# Reading a Mixed Surface: Lessons from a Small Helical Binder

How does a small protein hold on to a surface that offers a little of everything? The target here is the beta subunit of an aromatic-ring-hydroxylating dioxygenase from Alphaproteobacteria, a family in which this subunit accompanies the catalytic alpha subunit. The site poses a chemical problem: greasy side chains sit beside arginines and acids, and much of the surface is loop, where exposed backbone groups want hydrogen-bonding partners. A binder has to be oily in some places, polar in others and charged in a few.

The binder is a helical miniprotein. Each round makes one edit to the best design so far, the incumbent, and an edit is carried forward only if it ranks better. All structures and outcomes here are computed, with each predicted complex scored at its interface, and none is measured. Whether any of these designs binds in reality is unknown.

Target sequence: MEMSDGLKREVEELIYRDATLLDRRAWDDWIALFTEDAVFWAPAWASEEETTDDPETQLNLLYLRNRGHIEDRIFRIESRDSYASVPLERTVHVIGNVLVDTVNGEEVSAFANALIHSYSRKGGQTRASLYDYVLRQTGDGLRIARKKVTFIDERLEGPVDVYHL

Starting binder, the first incumbent: SMSAEEIGREVVIKYLKEQGLLTEETAEEVDRIAEEFLANPDADKDDVQEAMNNMSGIFTQYELVKLFKEVMKRIKEARAKQ

This is the structural model for those sequences.
């Protein structure tokens, strides 16, 4: 796989699809964007200078080790929305600054920024995030092998779930 | 929305931070959380992590990382004695 304008377009399309499918709650289509071994990770800030960096031993805001764990998390979200009578937060992901970083074999690393507005009964909040992707070329096109989301805030207004990321 | 108990804790934590006293109260909170998880021998790192995430409205991420480290240390030490 080589760096090209076509590759950049495919990377942008996948990242925009990630955001769009989350906002539209198209869970099955969204899950299908990921490889079977995909990692979805949001580290925590340990200090002004450093995030946590070992997701197996240190604190994460979210850490899903493969697509099966991602599916399980979505099932939990759906169950909470239906059973607990607590409405799921509404979200809009605005994605920008998509840059392809490196190409290494069938994998592409890419950066993006997100401004994510969420709404709950507590009101609206907008959060800025840095995205780090590893994407893998498959027979069906690019898929997400790793999504790392770093908030820039020291304090979050409440618990973090997939649709905030 | 937070319960009255959660709101009360937030006010106390804010006051203690302003007075520079959070360290002692953090130790008590670590012990309380660790005791809760020790009562459930099947609880693991992911359960403690979820508990920390549930406190995101009360503590900063820096504070949650410190609390997590101390809670995990306490649980590991207590389970090693069993």
């Amino acid at each position: 796989m080589e760096m090209s304008d076509g590759l950049k377009r495919e990377v942008e399309e996948l990242i925009y699809r990630d955001a769009t499918l989350l906002d539209r709650r198209a869970w099955d289509d969204w899950i299908a964007l990921f490889t079977e071994d995909a990692v979805f990770w949001a580290p925590a800030w340990a200090s002004e200078e450093e995030t946590t960096d070992d997701p197996e031993t240190q604190l994460n805001l979210l850490y899903l080790r493969n697509r099966g764990h991602i599916e399980d998390r979505i099932f939990r979200i759906e169950s909470r929305d239906s059973y607990a009578s607590v409405p799921l937060e509404r979200t809009v992901h605005v994605i920008g600054n998509v840059l392809v970083d490196t190409v290494n074999g069938e994998e592409v690393s890419a950066f993006a920024n997100a401004l994510i507005h969420s709404y709950s009964r507590k009101g609206g909040q907008t959060r800025a995030s840095l995205y780090d992707y590893v994407l893998r070329q498959t027979g069906d096109g690019l898929r997400i092998a790793r999504k790392k989301v770093t908030f820039i805030d020291e304090r979050l207004e409440g618990p973090v779930d997939v649709y905030h990321l | 929305s937070m319960s009255a108990e959660e709101i009360g804790r937030e006010v106390v934590i804010k006051y203690l931070k302003e007075q520079g006293l959070l360290t002692e109260e953090t130790a008590e909170e670590v012990d309380r959380i660790a005791e809760e998880f020790l009562a459930n021998p099947d609880a693991d790192k992911d359960d403690v992590q979820e508990a920390m995430n549930n406190m995101s409205g009360i503590f900063t991420q820096y504070e949650l990382v410190k609390l997590f480290k101390e809670v995990m240390k306490r649980i590991k030490e207590a389970r090693a004695k069993q």

## Round 1: Thr60→Ser

Binder Thr60 sits in the loop between helices 3 and 4. Serine keeps the hydroxyl but drops a methyl group. Does that methyl matter?

Result: Predicted affinity is essentially unchanged, so the incumbent stays. Threonine packs against target Glu154 and Arg155, and serine does the same. The lost methyl is probably too small a change to register here.

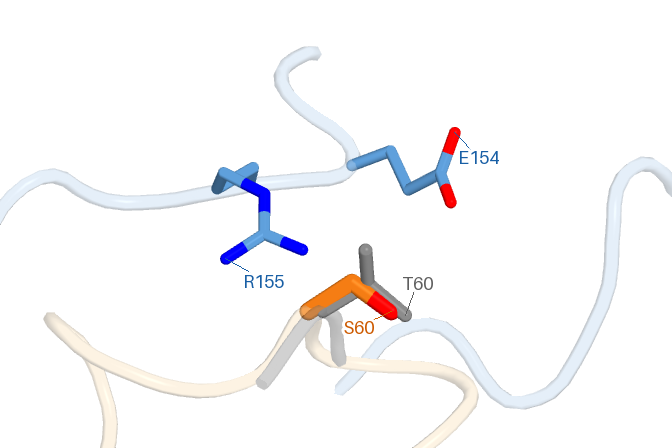
Thr60→Ser beside target Glu154 and Arg155, with the old side chain in gray, the new one in orange and target residues in blue. Dashes in these pictures mark polar contacts in a single prediction; the description keeps to bonds found in a majority of the models.

## Round 2: Val65→Asn

Val65 is on helix 4. What happens when this small, oily side chain becomes a polar amide?

Result: The edit is inferior by the score and is not kept. Valine packs on target Ala46, Thr52 and Leu59. Asparagine keeps only Leu59, though it adds a hydrogen bond to that residue's backbone. Nearby, binder Lys45 gains a salt bridge with Glu56 but gives up its hydrogen bonds to the backbone of Pro55 and Gln58. A likely reason for the drop is that a polar group replaces an oily one in a largely nonpolar contact.

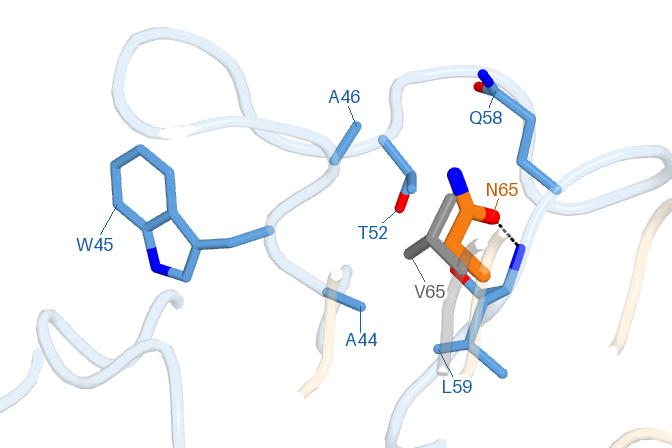
Val65→Asn with target Ala44, Trp45, Ala46, Thr52, Gln58 and Leu59.

## Round 3: Glu50→Val

Glu50, on helix 3, carries a negative charge. Can an uncharged, oily valine stand in for it?

Result: The modelled interaction gets weaker, and glutamate remains. It forms salt bridges with target Arg73 and Arg76, whereas valine makes no steady contact with the target. The loss of negative charge opposite two arginines plausibly accounts for this.

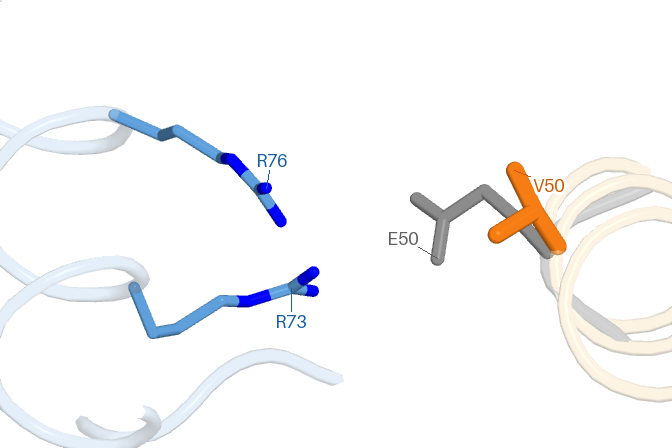
Glu50→Val with target Arg73 and Arg76.

## Round 4: Gln61→Arg

Gln61 lies on helix 4. Arginine is longer and positively charged, but it can still donate hydrogen bonds. Is it a fair exchange?

Result: This edit is expected to hurt badly, and the incumbent stands. Glutamine's side chain hydrogen-bonds to the backbone of target Trp45 and Asp153, while its own backbone pairs with that of Glu154. Arginine still packs on Trp45, Leu61 and Glu154, and it bonds to the backbone of Asp153 and Glu154. It loses the side-chain bond to Trp45 and the backbone pairing, and neighboring Tyr62 loses its backbone pairing with Trp45. The larger side chain may simply fit poorly.

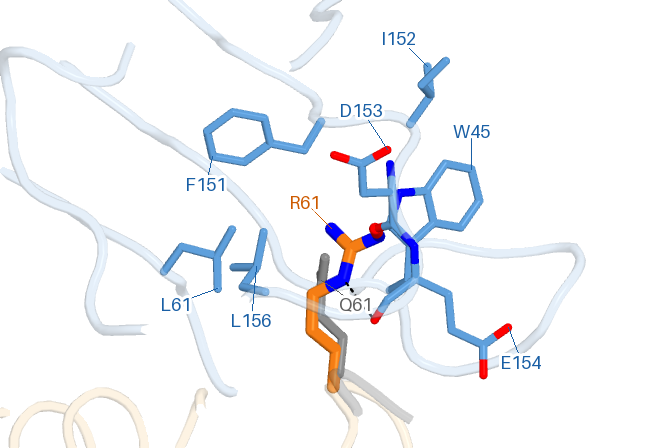
Gln61→Arg with target Trp45, Leu61, Phe151, Ile152, Asp153, Glu154 and Leu156.

## Round 5: Val65→Gln

Back to Val65, this time with a longer amide. Does the extra reach help?

Result: Predicted affinity decreases, and valine stays. Glutamine packs on target Thr52 and Leu59 and hydrogen-bonds to the backbone of Leu59, but contact with Ala46 is gone. Lys45 again trades backbone bonds at Pro55 and Gln58 for a salt bridge with Glu56. As with asparagine, the new hydrogen bond does not appear to repay the cost of putting a polar group here.

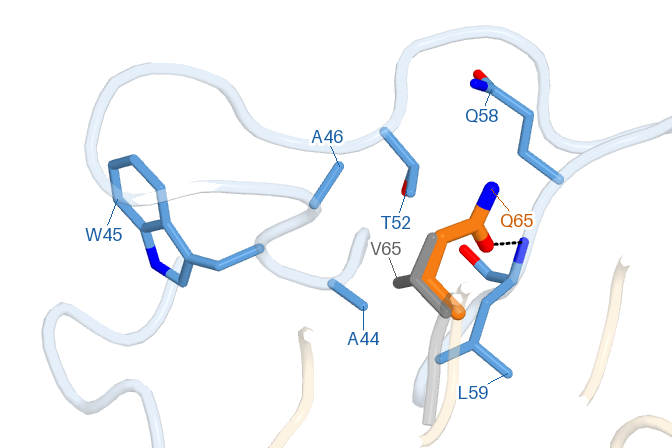
Val65→Gln with target Ala44, Trp45, Ala46, Thr52, Gln58 and Leu59.

## Round 6: Phe68→Ser

Phe68 is farther along helix 4. What if its ring is cut back to a small hydroxyl-bearing side chain?

Result: The serine version is inferior by the score, so phenylalanine is retained. The ring packs on target Gln58 and Leu59, while serine touches only Leu59. Lys45 also loses its hydrogen bond to the backbone of Gln58. Lost oily bulk is the probable cause.

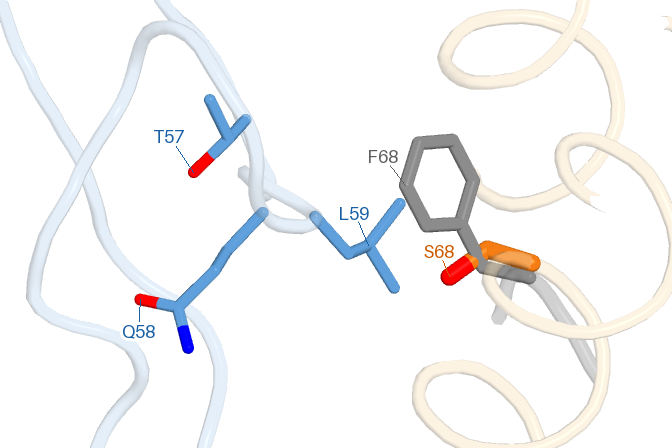
Phe68→Ser with target Thr57, Gln58 and Leu59.

## Round 7: Phe59→Ser

Phe59 sits in the loop just before Thr60. Does this position need a large, oily side chain?

Result: The edit is expected to hurt and is dropped. The contacts offer little explanation, since both phenylalanine and serine only graze target Arg155. The nonpolar bulk may matter in some way that the contacts do not show.

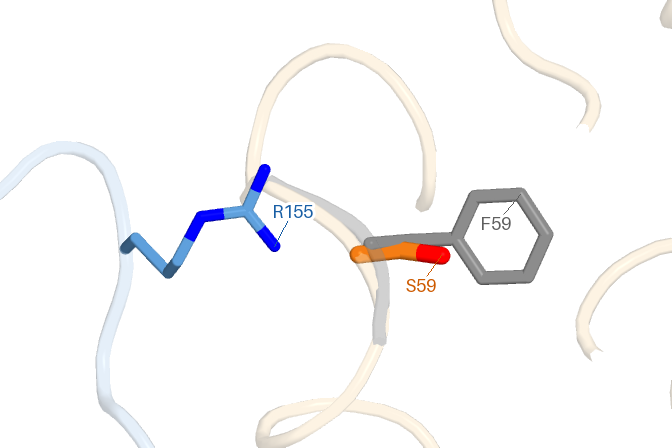
Phe59→Ser beside target Arg155.

## Round 8: Ile58→Val

Ile58 is at the end of helix 3. Valine is just as oily but slightly smaller. Will the difference show?

Result: There is no real change in the modelled interaction, and isoleucine stays. In both versions the contact is a hydrogen bond from the binder's own backbone to target Arg155. A modest trim to the side chain leaves that bond in place.

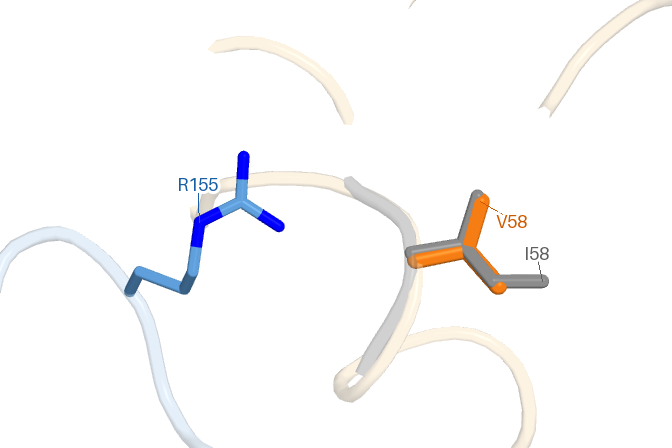
Ile58→Val beside target Arg155.

## Round 9: Phe68→Tyr

Tyrosine keeps the aromatic ring of Phe68 and adds a hydroxyl. Is it a safe substitute?

Result: It is not, by the score: the modelled interaction gets weaker, and the incumbent holds. Tyrosine still packs on target Gln58 and Leu59, so its direct contacts do not explain the drop. Around it, Lys45 gains a salt bridge with Glu56 but loses its packing on Glu56 and Thr57 and its bond to the backbone of Pro55. The added polar hydroxyl may be unwelcome here.

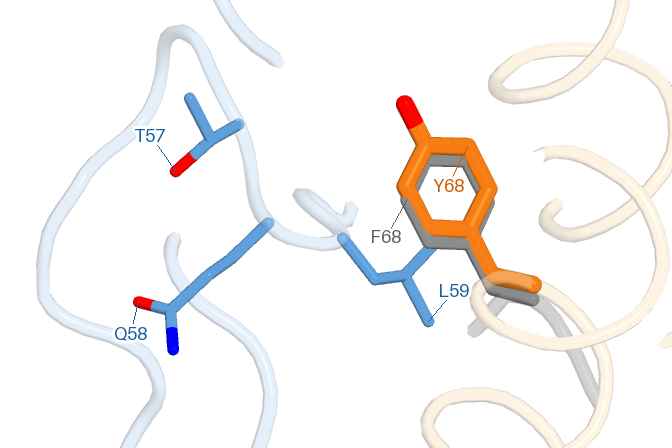
Phe68→Tyr with target Thr57, Gln58 and Leu59.

## Round 10: Gln49→Leu

Gln49 is on helix 3. Leucine is similar in size but has no hydrogen-bonding group. Which quality counts for more?

Result: Predicted affinity falls sharply, and glutamine stays. It packs on target Leu59 and Asn60 and hydrogen-bonds to both the backbone and the side chain of Asn60. Leucine keeps only the packing on Leu59. Losing a polar partner for Asn60 is the likely reason.

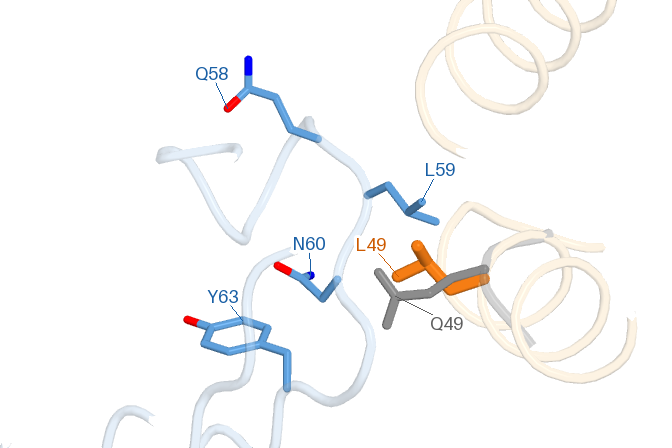
Gln49→Leu with target Gln58, Leu59, Asn60 and Tyr63.

## Round 11: Phe68→Leu

One more test of Phe68: leucine is oily but not aromatic. Is oiliness enough?

Result: This version also ranks below the incumbent and is set aside. Leucine packs on the same target residues, Gln58 and Leu59. Elsewhere, binder Asn53 swaps its contacts with Pro159 and Val160 for hydrogen bonds to the backbone of Asn60 and Leu61, and Thr60 stops packing on Glu154. The flat aromatic ring probably suits this spot better than a branched chain.

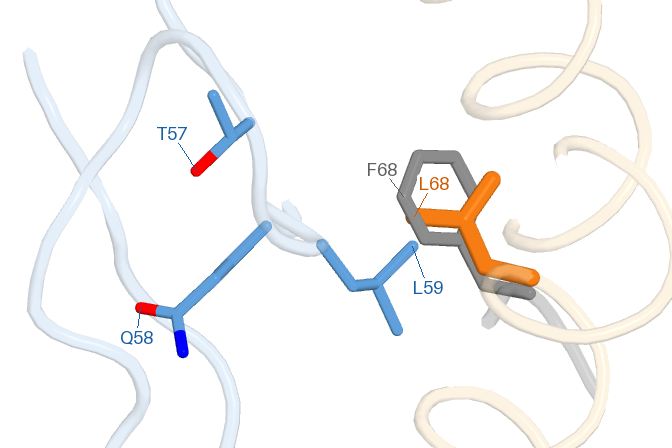
Phe68→Leu with target Thr57, Gln58 and Leu59.

## Round 12: Gln61→Trp

Gln61 returns, now facing a swap to a large aromatic. Can broad packing replace its hydrogen bonds?

Result: The edit is inferior by the score, and glutamine remains. Tryptophan packs on target Ala44, Leu59, Leu61 and Leu156 and keeps the backbone pairing with Glu154. What disappears is the side chain's hydrogen bonding to the backbone of Trp45 and Asp153. As with arginine, the bond to Trp45 is lost and the side chain may be too large.

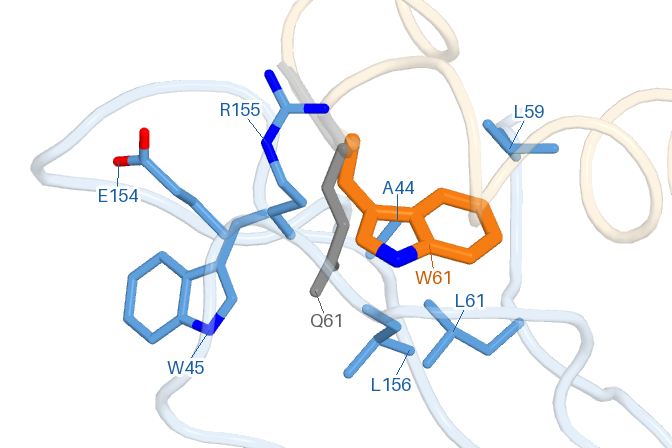
Gln61→Trp with target Ala44, Trp45, Leu59, Leu61, Glu154, Arg155 and Leu156.

## Round 13: Gly57→Asn

Gly57, near the end of helix 3, has no side chain. Does adding a polar one make a difference?

Result: Predicted affinity barely moves, so glycine stays. It makes only marginal contact with target Arg155, Leu156, Glu157 and Gly158, and asparagine makes equally marginal contact with Glu157 and Gly158. With so little at stake, a neutral outcome is unsurprising.

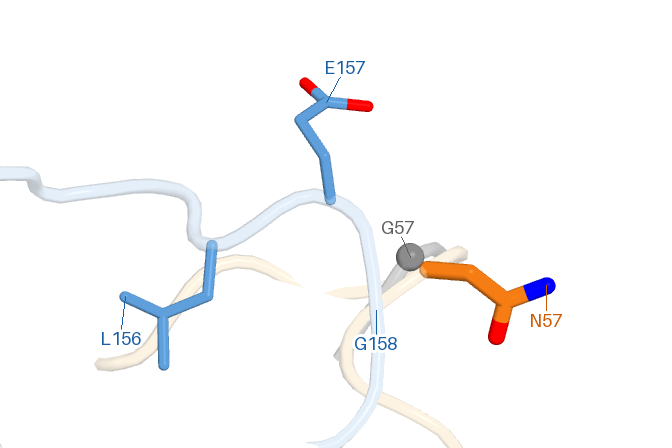
Gly57→Asn with target Leu156, Glu157 and Gly158.

## Round 14: Glu50→Pro

Glu50 is tested again, now with proline, an uncharged residue that is often awkward within a helix. How does it fare?

Result: The modelled interaction weakens, and glutamate is kept. Both salt bridges, to target Arg73 and Arg76, vanish, and proline makes no steady contact in their place. Lys45 also loses its bond to the backbone of Gln58. As with valine, the missing negative charge is a sufficient explanation.

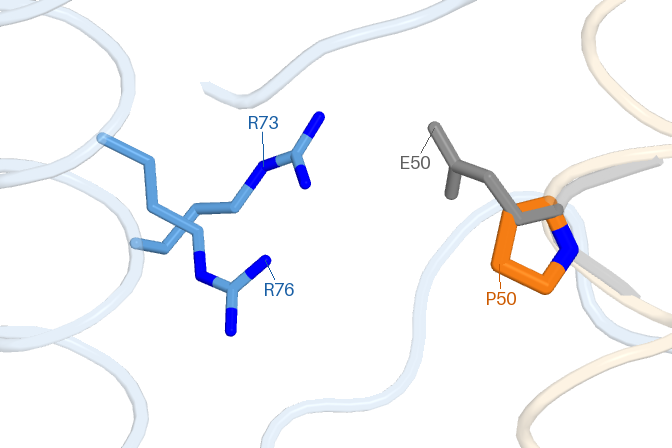
Glu50→Pro with target Arg73 and Arg76.

## Round 15: Asn54→Gln

Asn54 is on helix 3. Glutamine carries the same amide on a slightly longer chain. Does the extra length change anything?

Result: Yes, this edit is superior by the score, and glutamine becomes part of the new incumbent. Asparagine only brushes target Pro159, while glutamine packs against it properly. The longer side chain probably provides the added contact.

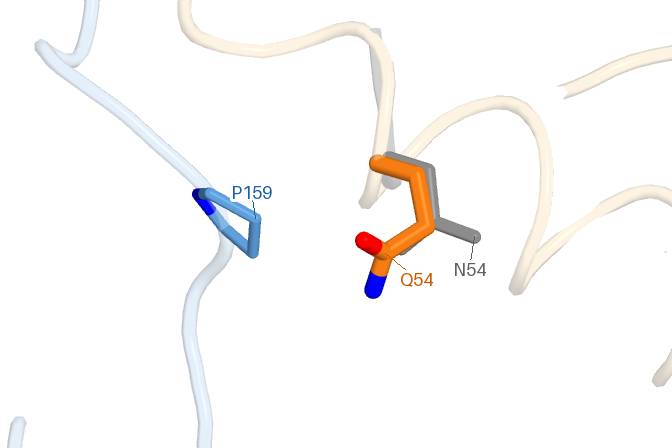
Asn54→Gln beside target Pro159.

## Round 16: Phe59→Leu

With Gln54 in place, Phe59 is edited once more. Leucine is oily but lacks the ring. Is that acceptable?

Result: The score shows no meaningful difference, and phenylalanine stays. Both side chains only skim target Arg155, although Gln61 now packs on Glu154. Set beside the weaker serine version, this suggests that the position asks for oily bulk rather than a ring.

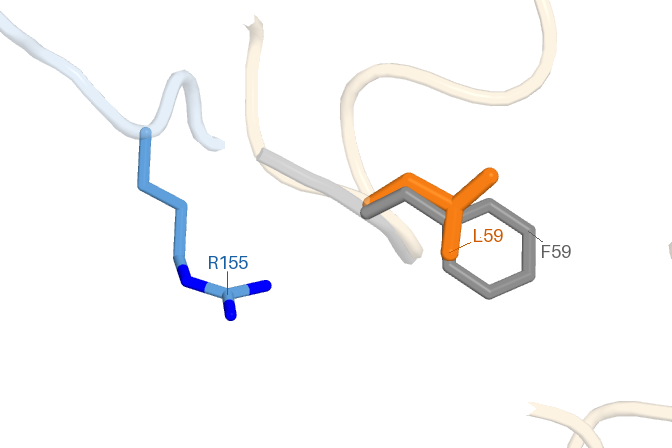
Phe59→Leu beside target Arg155.

## Round 17: Leu21→Arg

Leu21 sits in an early loop and makes no steady contact with the target. What does a positive charge do there?

Result: Predicted affinity increases, and arginine joins Gln54 in the incumbent. The direct contact does not explain it, because Arg21 lies near target Arg155, a like charge that should be mildly unfavorable. Elsewhere, the backbone of binder Ser56 now pairs with that of Glu157 and Gly158, and Gln61 packs on Leu156 instead of Leu61, while Asn53 loses its packing on Val160. Those shifts accompany the gain, but the cause remains open.

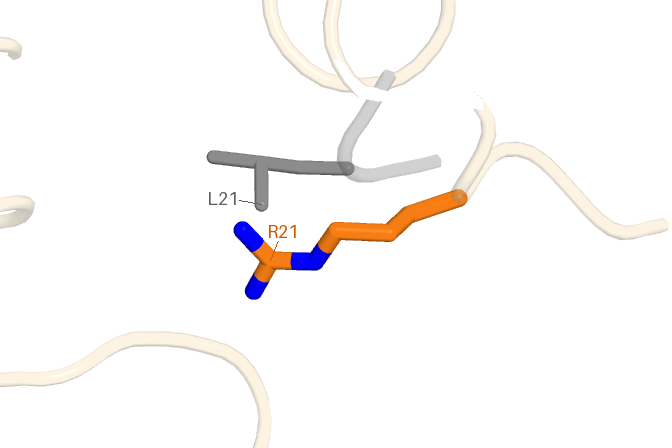
Leu21→Arg, with the old binder laid onto the new pose; no target residue is close enough to be drawn.

## The final design

The last incumbent is the best overall. It differs from the start by Asn54→Gln and Leu21→Arg, and its predicted interaction is much stronger.

Final binder: SMSAEEIGREVVIKYLKEQGRLTEETAEEVDRIAEEFLANPDADKDDVQEAMNQMSGIFTQYELVKLFKEVMKRIKEARAKQ

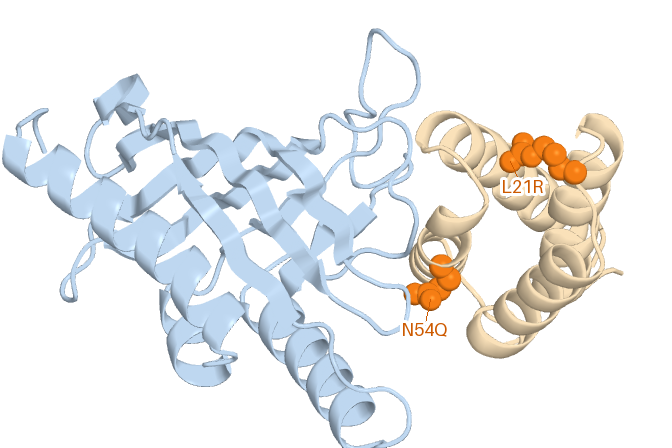
The whole final complex, with the target in pale blue, the binder in pale orange and the side chains that differ from the start as orange spheres.

## What this target wants from a binder

The predictions favor matching each patch of the surface with its own chemistry. Opposite the target's loops, they favor medium-sized amides: Gln61 for the backbone of Trp45 and Asp153, and Gln49 for Asn60. Larger replacements at 61 and an oily one at 49 all score worse. Opposite Arg73 and Arg76, they favor an acid at position 50, since both uncharged substitutes lose ground.

Around Leu59, the preference is for oily side chains. Position 65 suits a small nonpolar residue, and both amides tried there do worse even though they gain a hydrogen bond. Position 68 favors phenylalanine over serine, tyrosine and leucine. Position 59 accepts phenylalanine or leucine but not serine, for reasons the contacts leave unclear.

At position 54, a side chain long enough to pack on Pro159 is favored. Arginine at 21 is also favored, but with no clear mechanism, so it is a weak basis for a general rule. Positions 57, 58 and 60 tolerate the small changes tried.

What the predictions advise against is removing the acid that faces the arginines, placing polar groups in the oily patch around Leu59, and giving up side-chain hydrogen bonds to the loops in exchange for bulk or grease.